Designing a nanobody against the UPF0125 protein COA74_01000

This site poses a problem of mixed chemistry. Leucine and isoleucine side chains on the target's strands and a short helix lie beside an acidic loop. A binder must cover the greasy surface while finding partners for the backbone groups and carboxylates it takes out of water.

The target is COA74_01000, a UPF0125 protein from Pseudomonadota: MIDVEIAYAQPDKQTLLILQVDKDCTAIEAVRLSGIVDEYPEINLQVAKLGIFSKACDNDYKLKAGDRVEIYRPLLADPKEIRKRRAAEMAAAKMAAKAATKKTLS

The starting binder is a 116-residue nanobody: EVQLVESGGGQVETGGSLRLSCQASGSYDSIYSMAWFRQRPGKEREFVATIGRVRGETTYGSSVKGRFTISRDNAKSTVYLQMNSLKPEDTAVYYCYAVLRYGSSWGQGTQVTVSS

All structures and outcomes here are in silico predictions, not measurements. Numbering runs sequentially along each chain rather than by an antibody scheme. Substitutions are always in the binder, and each mutant is built on and compared with the incumbent, the best design so far.

We begin with Y to D at position 32 in CDR1 and V to F at position 99 in CDR3. For binding, the pair is predicted to be strongly detrimental. Y32 lies against target T15, L17, G35 and E39, and V99 against target L17, L19 and S34. The mutant has no reliable pose. Aspartate may be repelled by target E39, and phenylalanine may not fit.

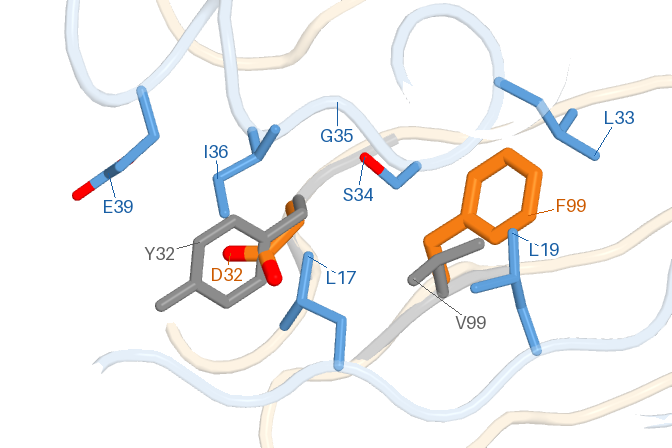
Y32D and V99F on the earlier pose near target L17, L19 and E39, with old side chains gray, new ones orange and target residues blue. Dashes in these pictures mark polar contacts in a single prediction; only those that persist from model to model count as bonds in the text.

The next mutant has M to T at position 34 and A to L at position 35, both in CDR1. The modelled hold is tighter, and this becomes the incumbent. Position 34 makes no steady contact with either side chain, and position 35 only grazes target L33, so the effect looks indirect. Binder F47 gains a backbone hydrogen bond to target D22, R53 a salt bridge to target E39, and Y97 packing on target Q20, while F37 leaves target L33.

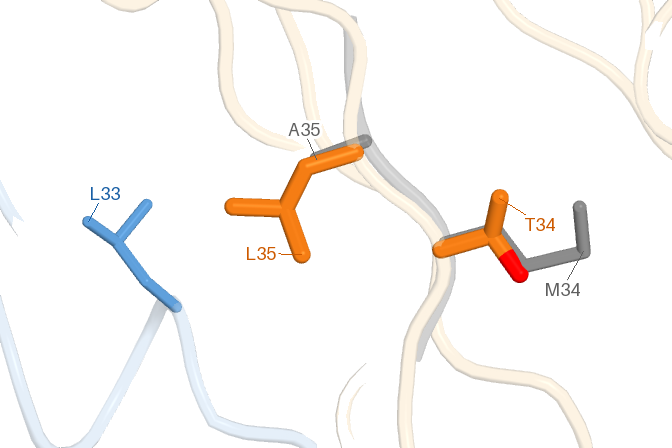
A35L and M34T, shown with target L33.

Relative to the incumbent, Y to W at position 32 with S to P at position 33 is predicted to strongly disfavor complex formation. No dependable pose emerges. CDR1 residue S33 hydrogen-bonds to the backbone of target L33 and S34. Proline cannot do this and may distort the loop, while tryptophan may overfill the tyrosine's site.

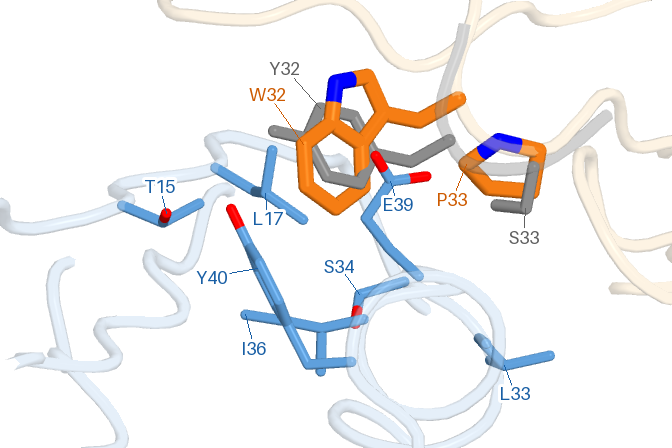
Y32W and S33P near target L17, L33, S34 and E39.

S to A at position 33, with R to Q at position 101 in CDR3, enhances predicted affinity, and both are carried forward. Alanine gives up the serine's hydrogen bonds and only brushes the target. Glutamine keeps the arginine's bond to the backbone of target Q14, adds packing on target T15, and removes a positive charge near target K13. Binder Y102 now pairs backbone to backbone with target L16. Relief of repulsion plausibly lets CDR3 settle against the strand, though neither substitution is tested alone.

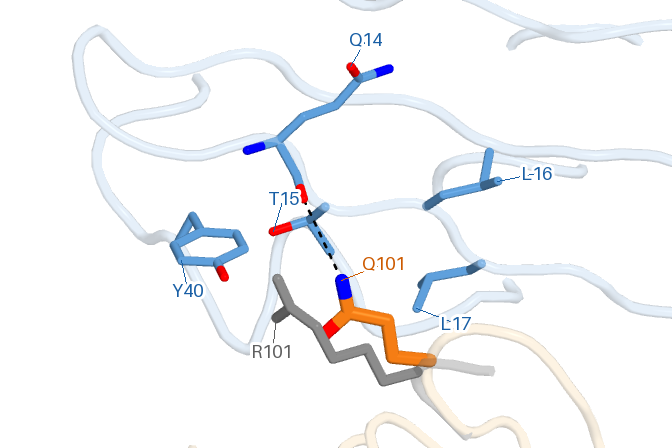
R101Q beside target Q14, T15 and L16.

L to F at position 35, with G to V at position 103 in CDR3, seems not to matter for predicted binding, so the incumbent stays. The ring packs on target L33, which leucine only grazes, and binder Y32 gains a hydrogen bond to target Y40. Valine, like glycine, scarcely reaches target I18. Extra contact need not bring a net gain.

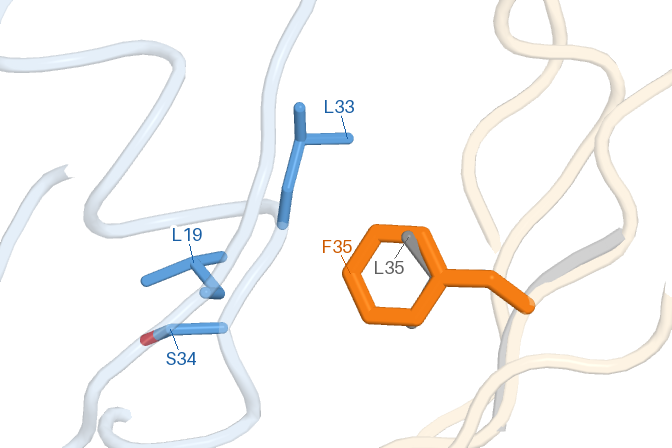
L35F near target L19, L33 and S34.

In CDR2, R to Y at position 55 with E to L at position 57 is computed to be neutral for binding and is not kept. Both positions retain backbone hydrogen bonds to target D38, and tyrosine packs on target D38 and P41 as arginine does. Both new residues reach target M90, and leucine removes a negative charge near that aspartate. The indifference suggests that the backbone does much of the work here.

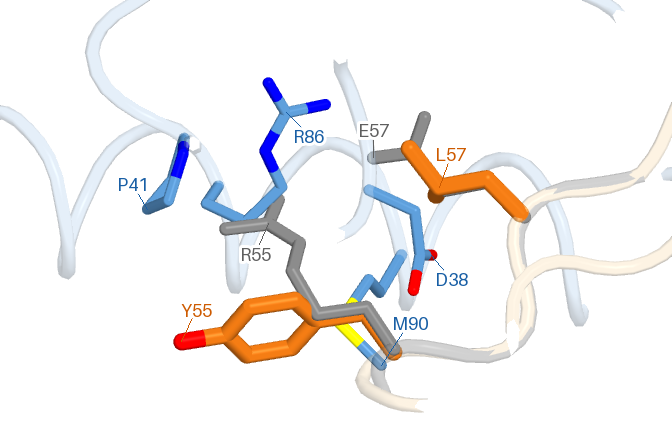
R55Y and E57L near target D38, P41 and M90.

Now take V to F at position 99 with G to F at position 103. The predicted hold is far looser, with no trustworthy pose. Valine sits on target L17 and L19, and glycine is near target I18. Both mutants with F99 lose their pose, which suggests limited room there, although each carries a second substitution.

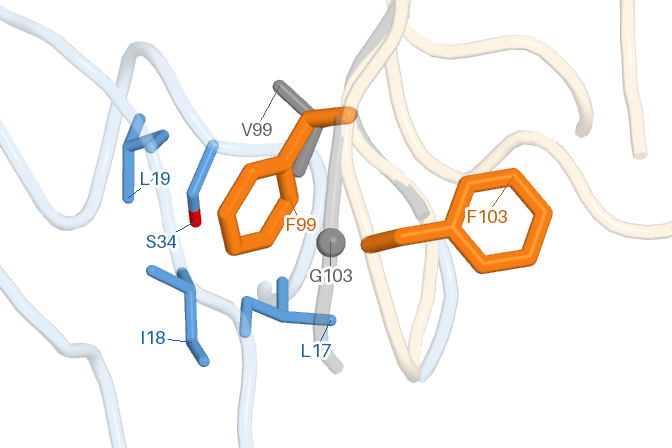
V99F and G103F on the earlier pose, by target L17, I18 and L19.

Y to Q at position 32, with G to N at position 56 in CDR2, is expected to disfavor the complex heavily. The binder cannot be placed with confidence. Glutamine lacks the ring that covers target L17 and G35, and asparagine may disturb the turn through which G56 bonds to target D38.

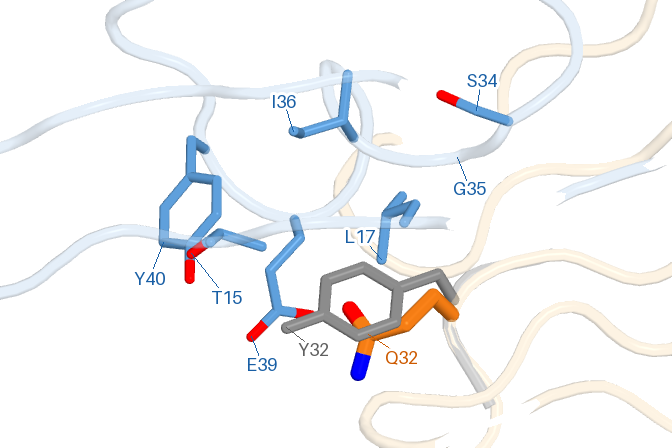
Y32Q on the earlier pose, among target T15, L17, G35 and E39.

V to L at position 54 in CDR2, with S to I at position 104 in CDR3, diminishes predicted affinity. Leucine keeps the backbone bond to target D38 and adds packing on target E39. Isoleucine packs on target I18, Q20 and K103, where serine only skims the first. These additions do not explain the loss, though covering charged groups with hydrocarbon may carry a cost.

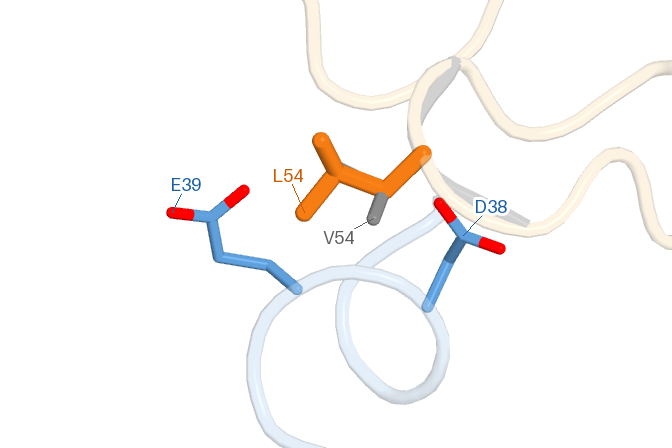
V54L beside target D38 and E39.

Y to F at position 32, with G to R at position 52 in CDR2, seems to hurt modelled binding badly. Phenylalanine keeps most of the tyrosine's contacts, trading target T15 for I36. Arginine forms a salt bridge to target D38, which glycine hardly touches. However, binder V54 loses its bond to that aspartate, T50 its bond to the backbone of target L33, and R55 its packing on target P41. The long side chain may push CDR2 out of place.

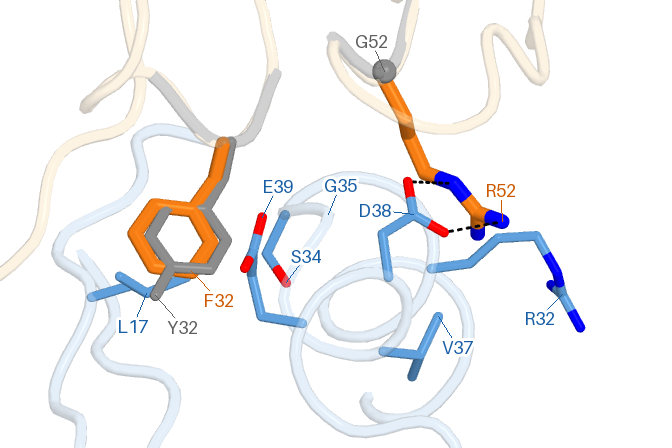
Y32F and G52R near target L17, G35, D38 and E39.

In CDR3, Y to W at position 97 with Y to F at position 102 is predicted to be highly detrimental to binding, leaving no credible pose. Y97 packs on target L19 and Q20 and hydrogen-bonds to the latter's backbone. Phenylalanine could in principle keep the backbone pairing of Y102 with target L16, so the bulkier tryptophan is the likelier cause.

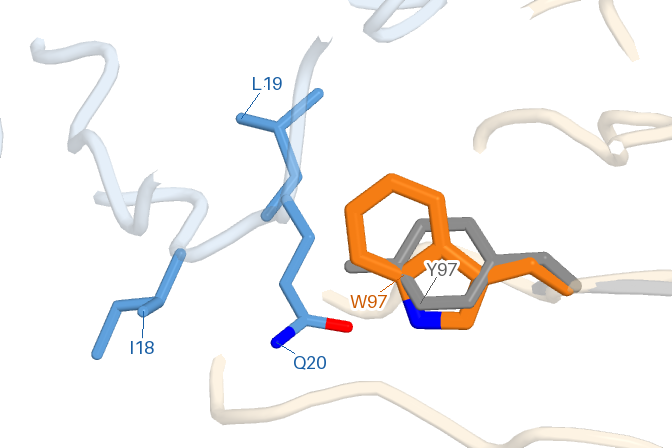
Y97W on the earlier pose, beside target I18, L19 and Q20.

With R to F at position 55 and G to L at position 103, the computed hold is much looser. The pose is unresolved, and the old contacts with target D38, P41 and I18 do not say why. Tyrosine and valine are tolerated at these respective positions in earlier mutants, so a simple ban on rings or hydrophobic groups does not fit.

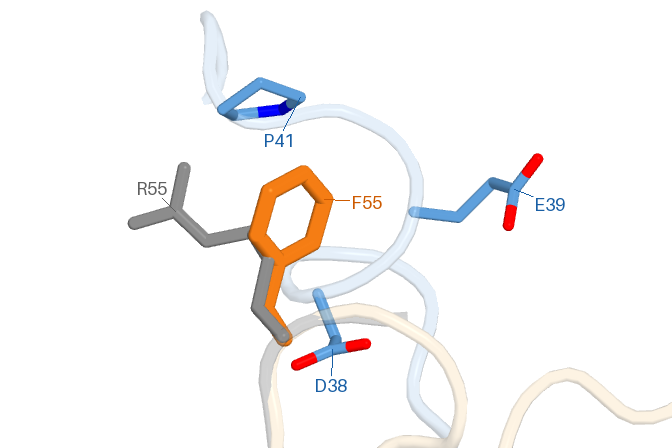
R55F on the earlier pose, near target D38, E39 and P41.

Against the incumbent, A to Q at position 33 with Y to Q at position 97 is predicted to disfavor complex formation. Q33 packs on target L33, S34 and G35, bonding to the last one's backbone, and Q97 keeps the tyrosine's contacts. Yet binder G56 and E57 lose their bonds to target D38, and T50 its bond to target L33. Local gains apparently come at the expense of CDR2.

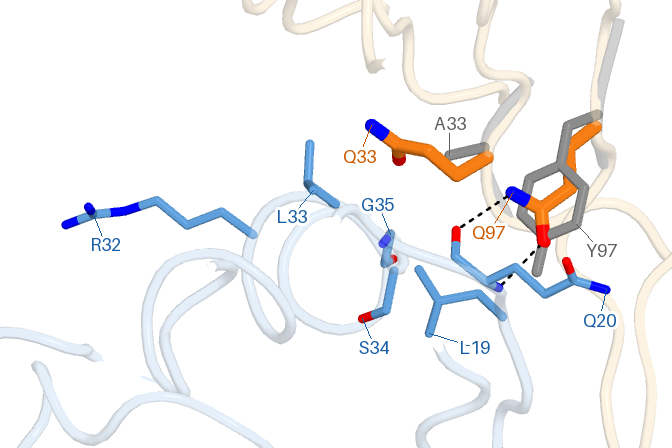
A33Q and Y97Q near target L19, Q20, L33 and G35.

L to F at position 35 with G to R at position 56 sharply diminishes predicted affinity. Phenylalanine again packs on target L33. Arginine loses the glycine's backbone bond to target D38, and the bonds from binder F47 and T50 also disappear. Since F35 appears in a neutral mutant, suspicion falls on position 56, where the turn may need glycine's flexibility.

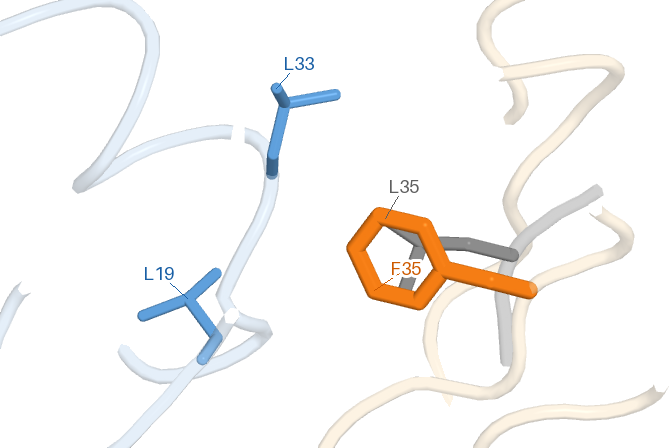
L35F beside target L19 and L33.

In CDR3, L to M at position 100 with G to S at position 103 seems to help predicted binding, and this mutant becomes the incumbent. Methionine lightly touches target L16 as well as the leucine's neighbors, target L17 and I18. Serine, like glycine, only grazes target I18. Such faint contacts do not explain the gain.

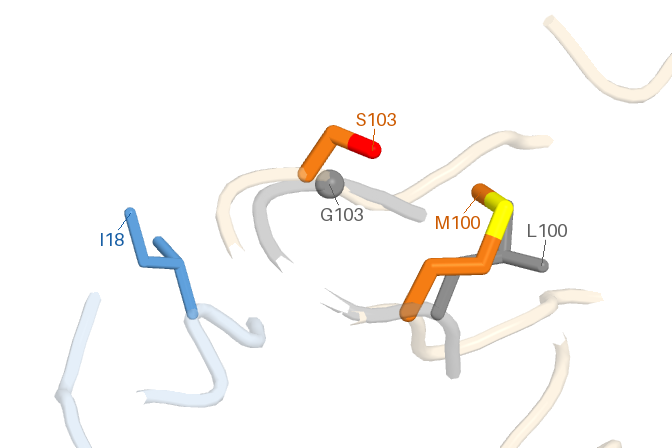
L100M and G103S beside target I18.

For binding, Y to S at position 32 with V to G at position 99 is computed to be detrimental. Serine keeps target L17 and bonds to the backbone of target S34 and G35, but no longer covers target T15 or E39. Glycine abandons the valine's packing on target L17 and L19. New contacts from binder A33, L35 and V54 apparently cannot replace that cover.

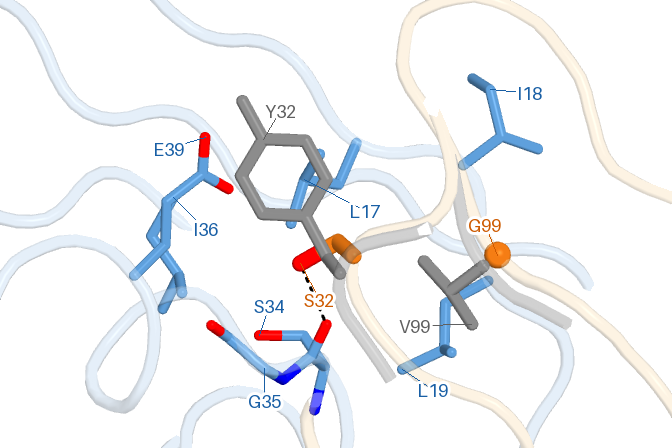
Y32S and V99G around target L17, L19, S34 and G35.

Consider Y to H at position 32 with R to H at position 55. The expected hold is looser. H32 hydrogen-bonds to target E39 but loses packing on target T15 and G35. H55 adds a bond to the backbone of target D38 but no longer packs on that residue, and binder Q101 leaves target T15. Again, new polar contacts seem a poor exchange for packing.

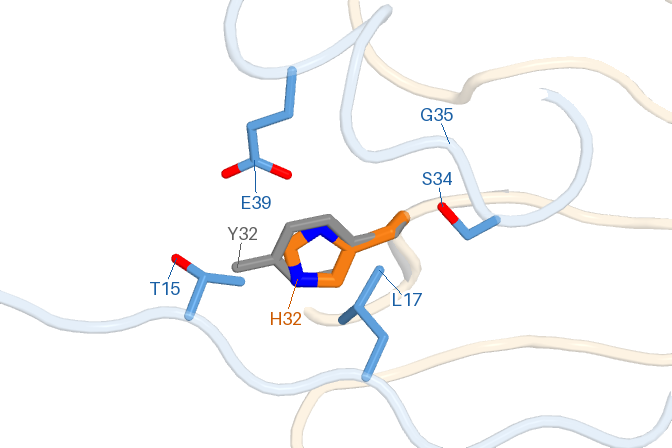
Y32H among target T15, L17, G35 and E39.

Y to S at position 32 with G to S at position 52 is predicted to disfavor the complex severely. S32 makes the same contacts as in its earlier appearance. S52 hydrogen-bonds to target D38, while binder G56 and E57 lose their backbone bonds to it. As with arginine here, a side chain seems to engage the aspartate at the backbone's expense.

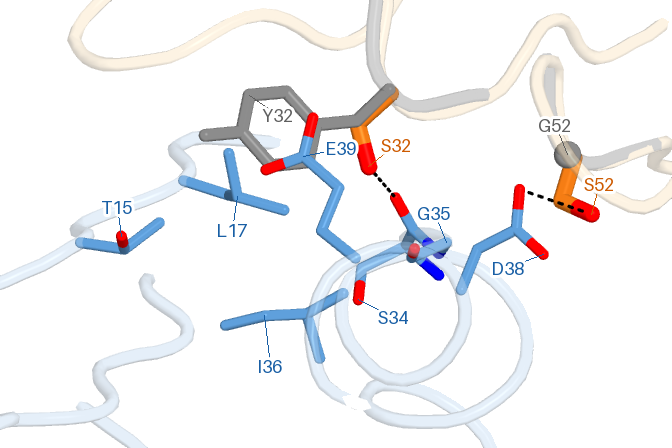
Y32S and G52S near target L17, G35 and D38.

The best design overall carries S to A at position 33, M to T at 34, A to L at 35, L to M at 100, R to Q at 101 and G to S at 103. Its predicted binding is far better than the start's, and its modelled interface is moderately confident.

Its sequence is: EVQLVESGGGQVETGGSLRLSCQASGSYDSIYATLWFRQRPGKEREFVATIGRVRGETTYGSSVKGRFTISRDNAKSTVYLQMNSLKPEDTAVYYCYAVMQYSSSWGQGTQVTVSS

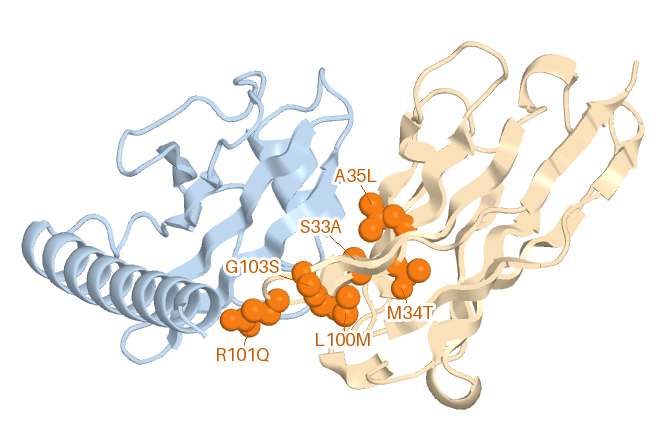
The final complex, target pale blue and binder pale orange, with side chains that differ from the start as orange spheres.

What does this target want? Because substitutions come in pairs, each preference is an inference. The predictions favor tyrosine at binder position 32 and a compact valine at 99 over target L17, with Y97 on target L19 and Q20. They favor a small residue at 33, neutral glutamine at 101 near target K13, and Y102 paired with the target strand at L16. Target D38 is best held by the backbone of binder residues 54 to 57, with glycines at 52 and 56. Binder F37, R45 and W106 cover target M1, and F47 and T50 cover target L33, though none of these is varied. The predictions argue against replacing Y32, enlarging positions 97 or 99, placing bulky groups at 103, and adding side-chain contacts that cost the backbone bonds to target D38.